# Antibody replacements against a putative Pseudomonadaceae membrane protein

The target is a putative membrane protein from Pseudomonadaceae: MIRLRNLTYGLLAVGAVTALYRKYADTSQTAPVRFIDAAMLQGLAEIEAARLALERTGNDKVKEFARQMIEDHTAINRELEQLGNSRGYPVAGADSLAPKARDTLLNLRSVQSFDQAYAEHQITAHRKAIDLYRRGTRLDDFDISNFARATQSKMEHHLAMTEQLADELSAGMAPATAADAAATAEVDSGLSSGSPQQNRGDAANPHH

The starting antibody Fv, with heavy (HC) and light (LC) chains each numbered sequentially: VH: QITLKESGPTLVKPTQTLTLTCTVSGFSLTRHYVHWIRQPPGKALEWLGVIYRGSLTSYNAAFMSRLTITKDNSKNQVVLTMNNMDPVDTATYYCARQDYLRSAFDYWGQGTLVTVSS VL: DIQMTQSPSSLSASVGDRVTITCKASQDLLGEVAWYQQKPGKAPKLLIYDDDKRFTGVPDRFSGSGYGTDFTFTISSLQPEDIATYFCQQDDDDAWTFGQGTKLEIK

Structure prediction before any mutation:
């Protein structure tokens, strides 16, 4: 009930958004429409998670990160909307959330260690976004596949920013032990992926 | 060499608490996540939960009122505690490793069958 | 939670055959699907992650593909050692759900 007003993006929007989404599902074999809708919903979920972070965090690094996420994903969603509109595709409203994304936001809201949980959520979300945009690069629509390639690169950059944030948050929590440092060195001898010490971002600990 | 090994009791009575230990080798508990996953006989795998780097945990909603996952980095151990066991909890229990960059379990323990019966 | 429904539940094929197993998600996935092999009495082994990438040491006869709700796992030329149960996995909703498995037998 509370979220009905978000679906009333005009009275037309409640019924029309549902009808357009169902119409989209009825034509779901059109891979470009499916991609744009999924990408729009992913970006909206990221914007809402970042807004929650701005409400909950007292950490300036988390605030700076969250503001960057709002800015970048808003711009990405604007481009996705333009791509969909120029092709006559039905495009989900920018203020709609998938039920799954809403549940994730509720879990994030209730955690005790918000900053760590948000960083872990962001790692997972951007890994999934990279995969989504990688699928988009294989579409037969040139403008969409080209946009997906550029945006995949931006999502990879976001993941690197999130890894840095997670490392900084861990350094503020507790010092690494000698055993942890030794194990880290052993893993890092393989090159490349940096010092990724992550929590899952949706770490709801819902014990009574 | 990367290994995970589950240890603990193989027989538990209804209402008792199960405690299983996953002992890991060849990787850092600060770089990879260890999950607990179970498989009832003849049924699909069921994810139970995970412990993250900074003591954060995430649990399957169906089990979260009964689950606690902890770790001891100095012993390379991840411990599952599951309260109020019931015969329907009879399963093979696995610990499994996730690379934080992948949505998959790349290395698994051999599993331990836990039977819950009177 | 997102459900993963595999088909077929069991399959008999001859050595050299192309084998195809499907997983259908209860809603469109934004995330990745992984595929596992499990032999009787053994732990699962990761074969495919990120929908279509082979894990280290996995022979190239194993492949994966899919998008949306429909995901496919293929063995291009069945070998005798491929007798096992195969299953998919998703974590798009962070609940980590598995398909119920497909038991593969040699004729």
């Amino acid at each position: 009930m509370i979220r009905l007003r978000n679906l009333t993006y005009g009275l037309l929007a409640v019924g029309a958004v549902t009808a357009l989404y169902r119409k989209y599902a009825d034509t779901s074999q059109t891979a470009p429409v499916r991609f744009i809708d999924a990408a729009m919903l992913q970006g909206l979920a990221e914007i809402e998670a970042a807004r929650l972070a701005l409400e909950r965090t007292g950490n300036d690094k988390v605030k700076e990160f969250a503001r960057q996420m709002i800015e970048d994903h808003t711009a990405i969603n604007r481009e996705l909307e333009q791509l969909g509109n120029s092709r006559g595709y039905p495009v989900a409203g920018a203020d709609s959330l998938a039920p799954k994304a809403r549940d994730t936001l509720l879990n994030l809201r209730s955690v005790q260690s918000f900053d760590q949980a948000y960083a872990e959520h962001q790692i997972t979300a951007h890994r999934k976004a990279i995969d989504l945009y990688r699928r988009g690069t294989r579409l037969d629509d040139f403008d969409i596949s080209n946009f997906a390639r550029a945006t995949q690169s931006k999502m990879e950059h976001h993941l690197a920013m999130t890894e840095q944030l997670a490392d900084e948050l861990s350094a503020g929590m507790a010092p690494a032990t000698a055993a942890d440092a030794a194990a880290t060195a052993e893993v890092d001898s393989g090159l490349s992926s940096g010092s990724p010490q992550q929590n899952r971002g949706d770490a709801a600990n819902p014990h009574h | 060499q990367i290994t995970l090994k589950e240890s603990g009791p193989t027989l538990v009575k209804p209402t008792q608490t199960l405690t299983l230990t996953c002992t890991v080798s060849g990787f850092s508990l600060t770089r990879h996540y260890v999950h607990w996953i179970r498989q009832p006989p003849g049924k699909a795998l069921e994810w139970l939960g995970v412990i993250y780097r900074g003591s954060l945990t995430s649990y399957n909603a169906a089990f979260m009122s009964r689950l606690t996952i902890t770790k001891d980095n100095s012993k390379n151990q991840v411990v599952l505690t599951m309260n109020n066991m019931d015969p329907v909890d009879t399963a093979t229990y696995y610990c499994a490793r996730q690379d934080y960059l992948r949505s998959a379990f790349d290395y698994w323990g051999q599993g331990t069958l836990v039977t819950v019966s009177s | 939670d997102i459900q993963m429904t595999q088909s077929p539940s069991s399959l008999s094929a001859s050595v050299g055959d192309r084998v195809t197993i499907t997983c259908k998600a209860s809603q469109d996935l934004l995330g990745e699907v992984a595929w596992y092999q499990q032999k009787p009495g053994k732990a699962p082994k990761l074969l495919i992650y990120d929908d279509d990438k082979r894990f280290t040491g996995v022979p190239d006869r194993f492949s994966g593909s899919g998008y949306g709700t429909d995901f496919t796992f293929t063995i291009s030329s069945l070998q005798p050692e491929d007798i096992a149960t195969y299953f998919c996995q998703q974590d798009d909703d962070d609940a980590w759900t598995f398909g119920q498995g497909t038991k593969l037998e040699i004729k």

All structures and binding outcomes described here come from computation, and none has been measured.

## 1. HC Tyr100 to Leu

What happens when leucine replaces this CDR-H3 tyrosine?

The candidate ranks far lower than its parent, the starting design. HC Tyr100 lies against target Ile123 and Glu163 and hydrogen-bonds to the glutamate, whereas the leucine variant has no reliable pose. Leucine keeps the hydrophobic character but lacks the ring and hydroxyl, either of which may be needed.

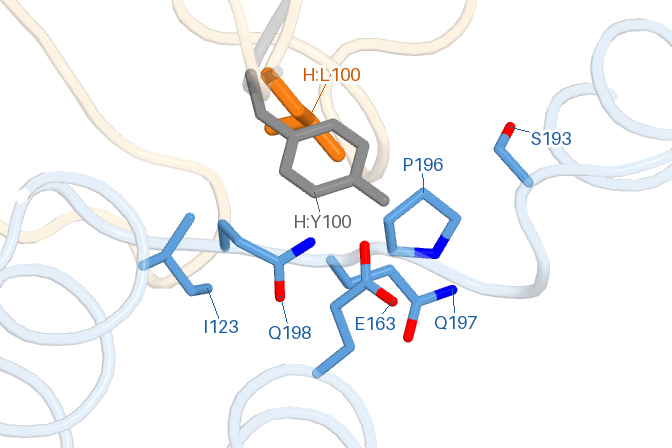
HC Tyr100 (gray) to Leu (orange), overlaid on the parent's pose, with target residues including Ile123 and Glu163 in blue. Here and below, any dashes link polar atoms that lie close in one sampled model; a bond that most other predictions lack is treated as absent in the text.

## 2. LC Glu32 to Asn and Asp92 to Tyr

What follows from removing an acid from both CDR-L1 and CDR-L3?

The ranking is essentially unchanged, so the parent stays. LC Glu32 presses against the like-charged target Asp131, which Asn32 only grazes. LC Asp92 scarcely reaches target Lys128, while Tyr92 hydrogen-bonds to it through the backbone in a shifted pose. Lost packing may offset the relief from repulsion, but the two effects cannot be separated here.

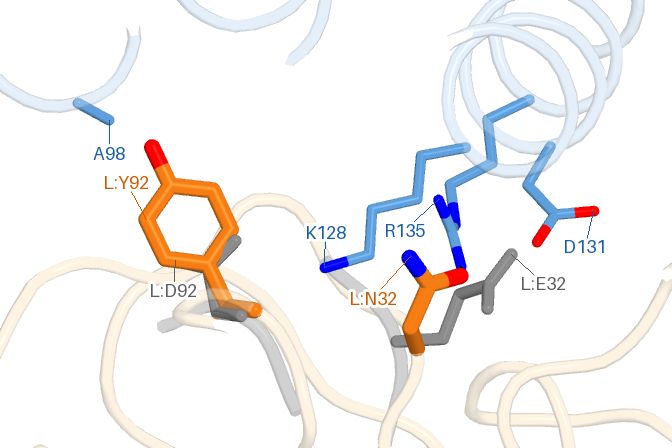
LC Glu32 to Asn and Asp92 to Tyr near target Lys128 and Asp131, with the parent overlaid on the new pose.

## 3. LC Asp91 to Tyr

How does an aromatic ring fare at this CDR-L3 position?

It is predicted to destabilize the complex severely. The backbone of LC Asp91 hydrogen-bonds to target Lys128; with tyrosine, the antibody cannot be placed with confidence. A small acid probably suits the neighboring lysine better than a bulky neutral ring.

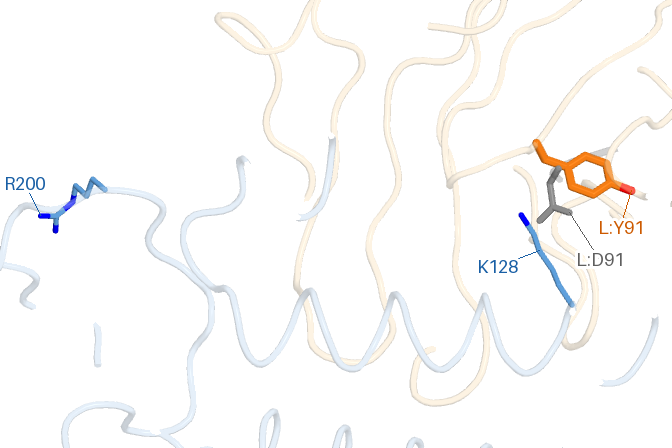
LC Asp91 to Tyr, with target Lys128 and Arg200.

## 4. HC Tyr52 to Val

What does a smaller side chain do here in CDR-H2?

The candidate underperforms in silico. HC Tyr52 only brushes target Glu120, yet valine leaves the pose uncertain. So faint a contact does not explain the loss; the ring may instead support the loop's shape.

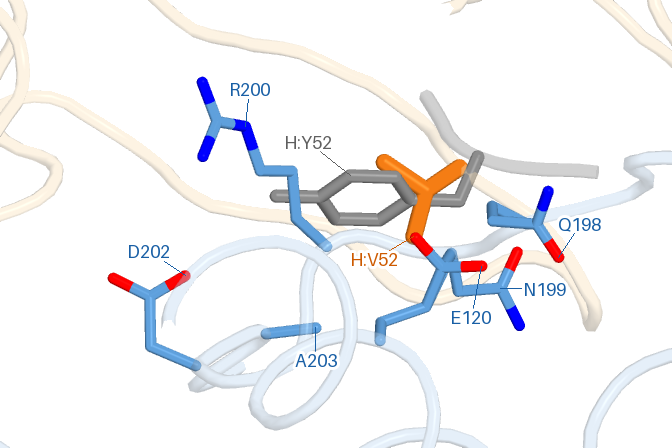
HC Tyr52 to Val on the parent's pose, near target Glu120 and Asn199.

## 5. HC Arg31 to Lys and Leu101 to Gly

How does a conservative CDR-H1 replacement combine with a glycine in CDR-H3?

The result is expected to be a weaker binder. HC Arg31 has no lasting target contact, HC Leu101 makes a backbone hydrogen bond to target Arg127, and the candidate has no dependable pose. Glycine could loosen the loop that presents this bond, though the lysine may share the blame.

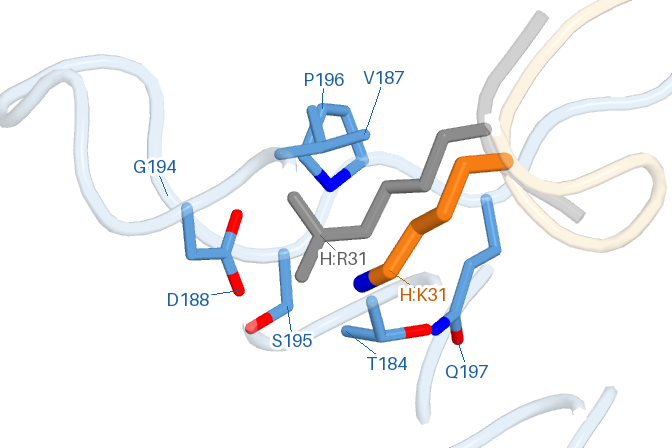
HC Arg31 to Lys on the parent's pose, near target Val187 and Asp188.

## 6. HC Val50 to Tyr and LC Leu30 to Val

What if a CDR-H2 side chain grows while one in CDR-L1 shrinks?

The modelled interface deteriorates. HC Val50 makes no persistent contact with the target, while LC Leu30 rests on target Ala38. No trustworthy pose emerges for the pair. Crowding by tyrosine and the shorter reach of valine are both plausible causes.

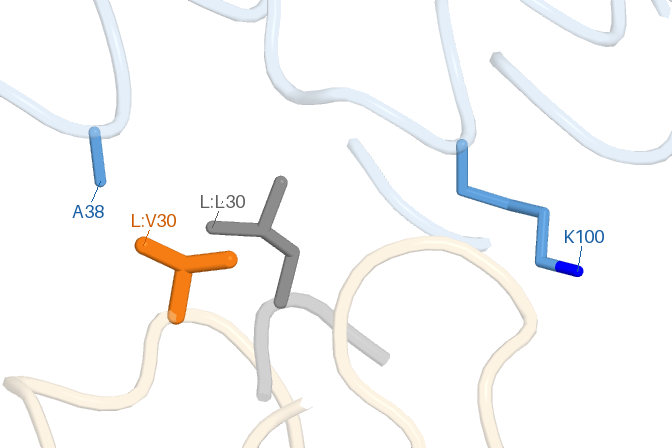
LC Leu30 to Val, with target Ala38 and Lys100.

## 7. HC His32 to Val

What is the effect of a branched hydrophobic residue at this CDR-H1 site?

The candidate ranks much lower. HC His32 has no steady partner on the target, and the valine variant cannot be positioned reliably, so contacts give no explanation. The loop may prefer a polar residue or tolerate branching near its backbone poorly.

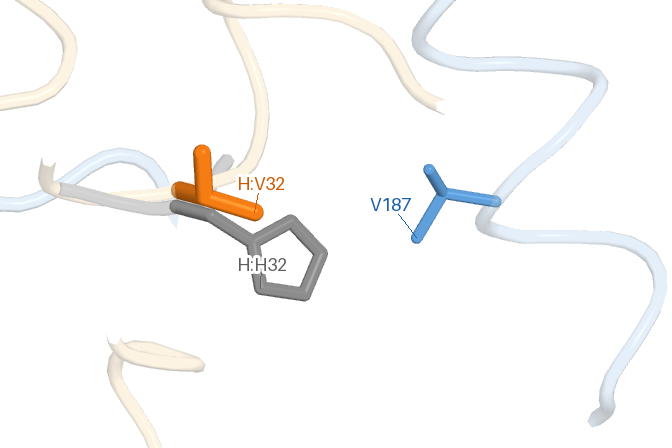
HC His32 to Val on the parent's pose, with target Val187.

## 8. HC Leu101 to Ile

Does exchanging leucine for its isomer matter in CDR-H3?

It does: isoleucine is predicted to destabilize the complex. The parent's bond from this position to target Arg127 uses the backbone, which isoleucine also offers, yet the pose becomes uncertain. Together with the earlier glycine candidate, this suggests that leucine helps set the loop's conformation.

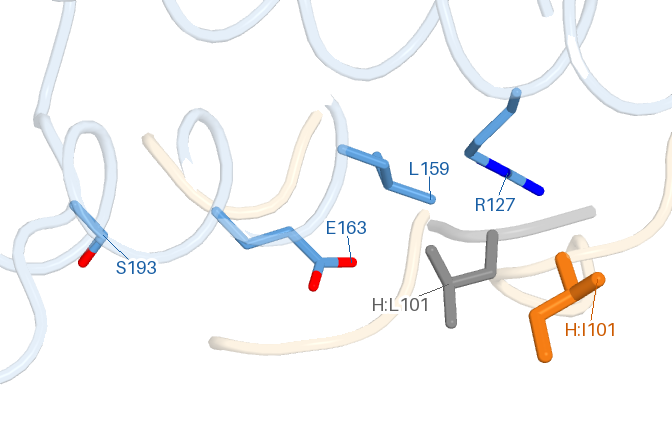
HC Leu101 to Ile, with target Arg127, Leu159 and Glu163.

## 9. HC Leu56 to Ile

How does the same exchange play out in CDR-H2?

This candidate outperforms the starting design in silico and becomes the parent. HC Leu56 touches target Gln116 and Ala117, and Ile56 keeps only Gln116. However, the pose shifts and LC framework Tyr67 gains packing against target Phe35 and Arg135. The benefit may therefore come from how the whole antibody sits.

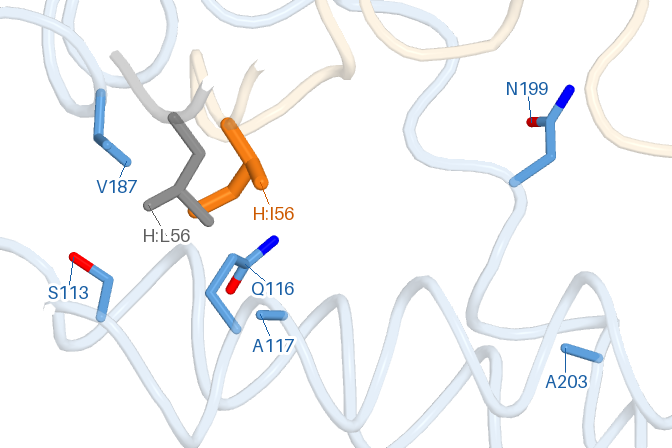
HC Leu56 to Ile, with target Ser113, Gln116 and Ala117.

## 10. HC Ser55 to Ile and LC Glu32 to Pro

What comes of placing nonpolar residues in CDR-H2 and CDR-L1 together?

The modelled interface improves, and both replacements are carried forward. HC Ser55 only skims target Asp188 and Gly190, whereas Ile55, in a different pose, settles against target Gln116. LC Pro32 keeps the packing on target Asp131 without glutamate's repulsion. Either replacement could be responsible, although the earlier Asn32 candidate suggests that removing the charge is no guarantee of a gain.

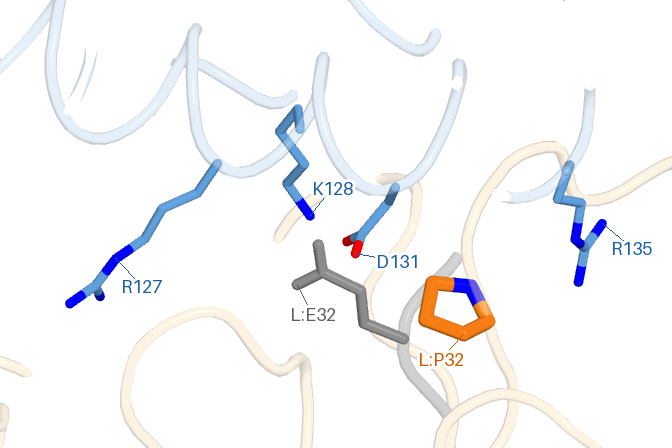
LC Glu32 to Pro, with target Lys128, Asp131 and Arg135.

## 11. HC Tyr100 to His and Ser103 to His

How does CDR-H3 respond to a pair of histidines?

The candidate is expected to be a far weaker binder. In the parent, HC Tyr100 contacts target Arg127, Glu163 and Gln198 and hydrogen-bonds to Glu163, while HC Ser103 hydrogen-bonds to target Asp131. The histidines yield no convincing pose. Histidine can form hydrogen bonds too, but being shorter than tyrosine and larger than serine, it may misfit at either site.

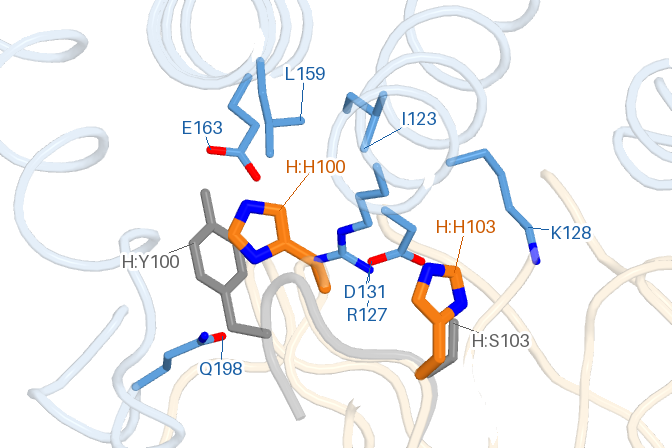
HC Tyr100 to His and Ser103 to His on the parent's pose, near target Arg127, Asp131 and Glu163.

## 12. HC His32 to Asn

What does a small amide do at this CDR-H1 position?

It ranks higher and joins the parent. HC His32 by now hydrogen-bonds to target Asp202, while Asn32 has no stable target contact. As the pose shifts, target Arg127 gains a hydrogen bond from HC Ser103 and a salt bridge with LC Asp91, but loses its packing with HC Tyr100. LC Asp50 and Asp52 also lose their bonds to target Arg138. The gain appears indirect, and the contrast with valine fits a loop that prefers a polar residue.

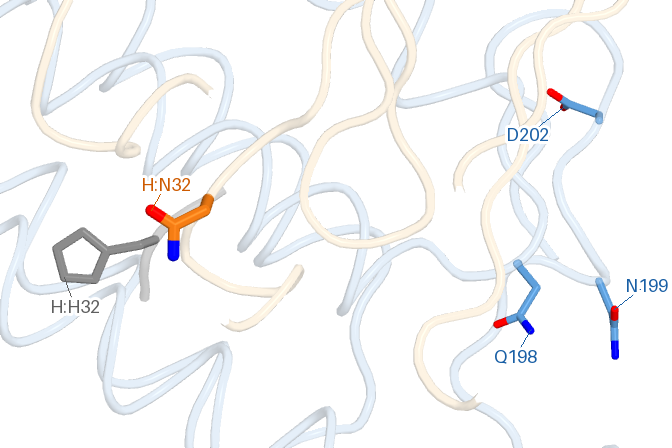
HC His32 to Asn, with target Gln198, Asn199 and Asp202.

## 13. HC Tyr100 to Glu and LC Gly31 to Arg

What results from adding an acid to CDR-H3 and a base to CDR-L1?

The pair underperforms the parent in silico. HC Glu100 still touches target Ile123, but trades tyrosine's hydrogen bond to target Glu163 for a meeting of like charges. LC Arg31 retains glycine's backbone bond to target Arg135 and adds a salt bridge to target Asp131, yet sits near the positive target Arg127, which loses its bonds to HC Ser103 and LC Asp91. Repulsion at either site may outweigh the new attraction.

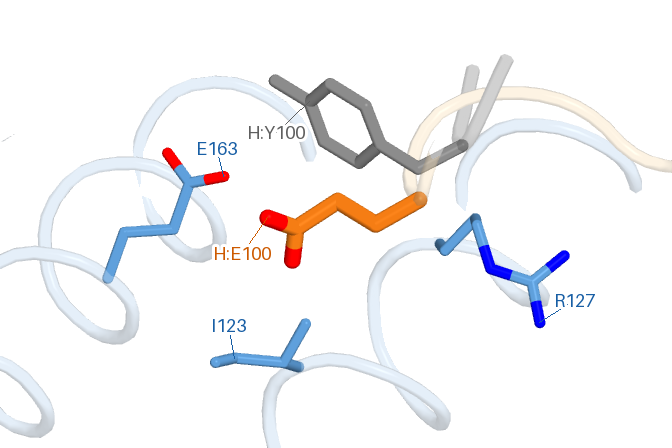
HC Tyr100 to Glu, with target Ile123, Arg127 and Glu163.

## 14. LC Asp91 to Asn

What if this CDR-L3 residue keeps its shape but becomes neutral?

Weaker binding is expected. LC Asp91 forms salt bridges with target Arg127 and Lys128, whereas Asn91 retains only the backbone hydrogen bond to Lys128. The pose shifts and some distant packing is lost as well. Because the two side chains are so similar in size, charge is the likely cause.

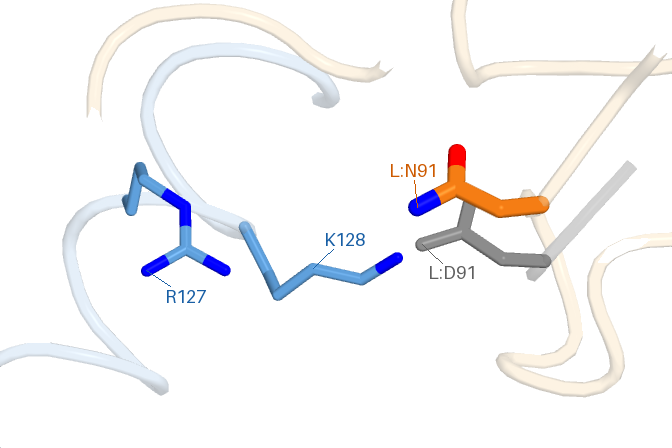
LC Asp91 to Asn, with target Arg127 and Lys128.

## 15. LC Leu30 to Arg and Asp51 to Ala

How does the design fare with a base added to CDR-L1 and an acid taken from CDR-L2?

The modelled interface deteriorates sharply. LC Leu30 lies against target Thr30 and Leu132; in a different pose, Arg30 reaches target Ala38 and hydrogen-bonds to Gln42, but approaches the like-charged Lys128. LC Asp51 forms salt bridges with target Arg135 and Arg138, while Ala51 hardly meets Arg135. Both replacements make the light chain more positive, which probably suits this basic surface poorly.

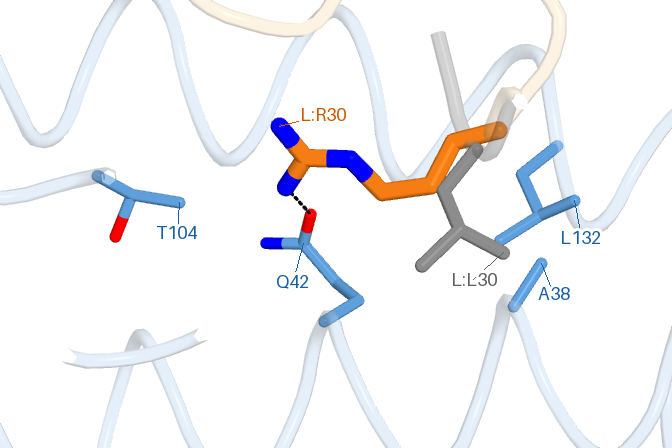
LC Leu30 to Arg near target Ala38, Gln42 and Leu132, with the parent overlaid on the new pose.

## 16. HC Arg53 to Gly and Ile56 to Leu

What happens when CDR-H2 takes a glycine and returns to its original leucine?

The combination is predicted to stabilize the complex and becomes the parent. HC Arg53 gives up its packing and a salt bridge to target Asp167, but Gly53 hydrogen-bonds to target Glu120 through its backbone. HC Leu56 keeps isoleucine's contacts with target Ala117, Glu120 and His121 and adds Leu108. In the shifted pose, HC Arg31 bonds to the backbone of target Glu163 and HC Ile55 reaches target Ser113. Glycine may let the loop fit more closely, though neither replacement is tested alone in this parent.

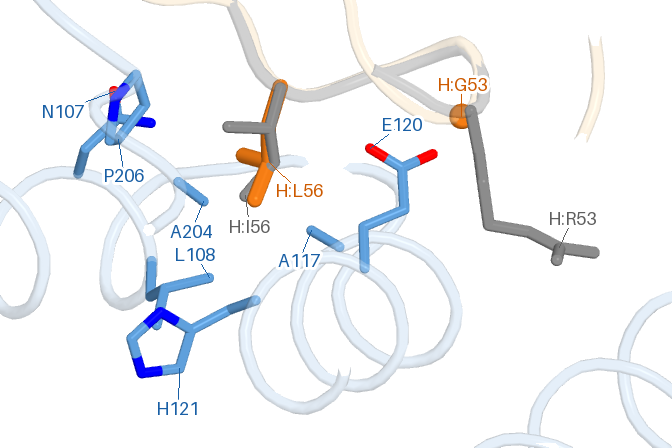
HC Arg53 to Gly and Ile56 to Leu near target Leu108, Glu120 and His121, with the parent overlaid on the new pose.

## 17. HC Gly54 to Lys and Gln98 to Arg

What do extra positive charges in CDR-H2 and CDR-H3 bring?

The candidate ranks far lower, and the parent stands. HC Lys54 preserves glycine's backbone bond to target Glu120, and HC Arg98 swaps a glancing contact with target Arg127 for one with Asp131. Neither forms a salt bridge. The shifted pose adds some contacts, but HC Gly53 loses its bond to Glu120 and HC Ile55 leaves target Ser113 and Ala117. A disturbed CDR-H2 fit, from either replacement, is a plausible explanation.

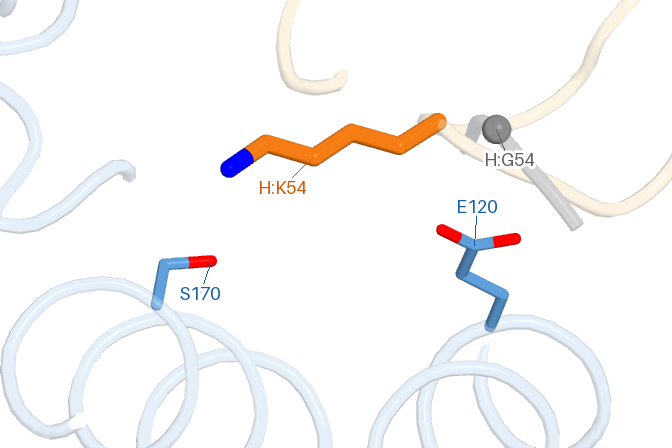
HC Gly54 to Lys, with target Glu120 and Ser170.

## The resulting design and the target's preferences

Candidate 16 is the best overall and ranks far higher than the start. It carries HC His32 to Asn, Arg53 to Gly and Ser55 to Ile, plus LC Glu32 to Pro, with HC position 56 back at leucine.

Its sequence is: VH: QITLKESGPTLVKPTQTLTLTCTVSGFSLTRNYVHWIRQPPGKALEWLGVIYGGILTSYNAAFMSRLTITKDNSKNQVVLTMNNMDPVDTATYYCARQDYLRSAFDYWGQGTLVTVSS VL: DIQMTQSPSSLSASVGDRVTITCKASQDLLGPVAWYQQKPGKAPKLLIYDDDKRFTGVPDRFSGSGYGTDFTFTISSLQPEDIATYFCQQDDDDAWTFGQGTKLEIK

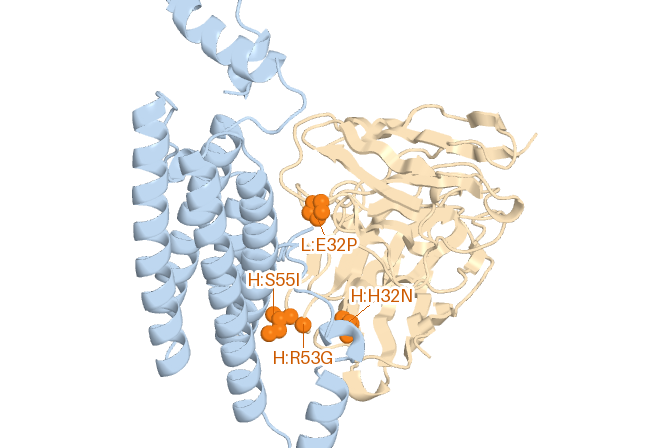
The final complex, with the target pale blue, the binder pale orange and side chains that differ from the start as orange spheres.

On the heavy chain, the predictions favor a CDR-H2 whose backbone, from Gly53 to Leu56, hydrogen-bonds to target Glu120, with glycines followed by hydrophobic residues that cover the neighboring helical surface. They favor tyrosine at HC 100, for packing on target Ile123 and bonding to Glu163, while HC Arg31 pairs with target Asp167. HC Asn32, Tyr52 and Leu101 are preferred despite lacking steady contacts in the final model, perhaps because they shape the loops.

On the light chain, the predictions favor acids facing the target's basic residues: Asp51 opposite target Arg135 and Arg138, and Asp91 and Asp94 opposite target Lys128. The CDR-L1 backbone holds Arg135, nonpolar LC Leu30 and Pro32 rest on target Leu132 and Asp131 respectively, and LC framework Tyr67 and Phe71 add aromatic packing on Arg135.

The computed rankings argue against replacing HC Tyr100, neutralizing LC Asp91, or putting valine at HC 32 or 52 or isoleucine at HC 101. Less directly, the paired replacements warn against making the light-chain face more positive or adding long basic side chains at HC 54 and 98.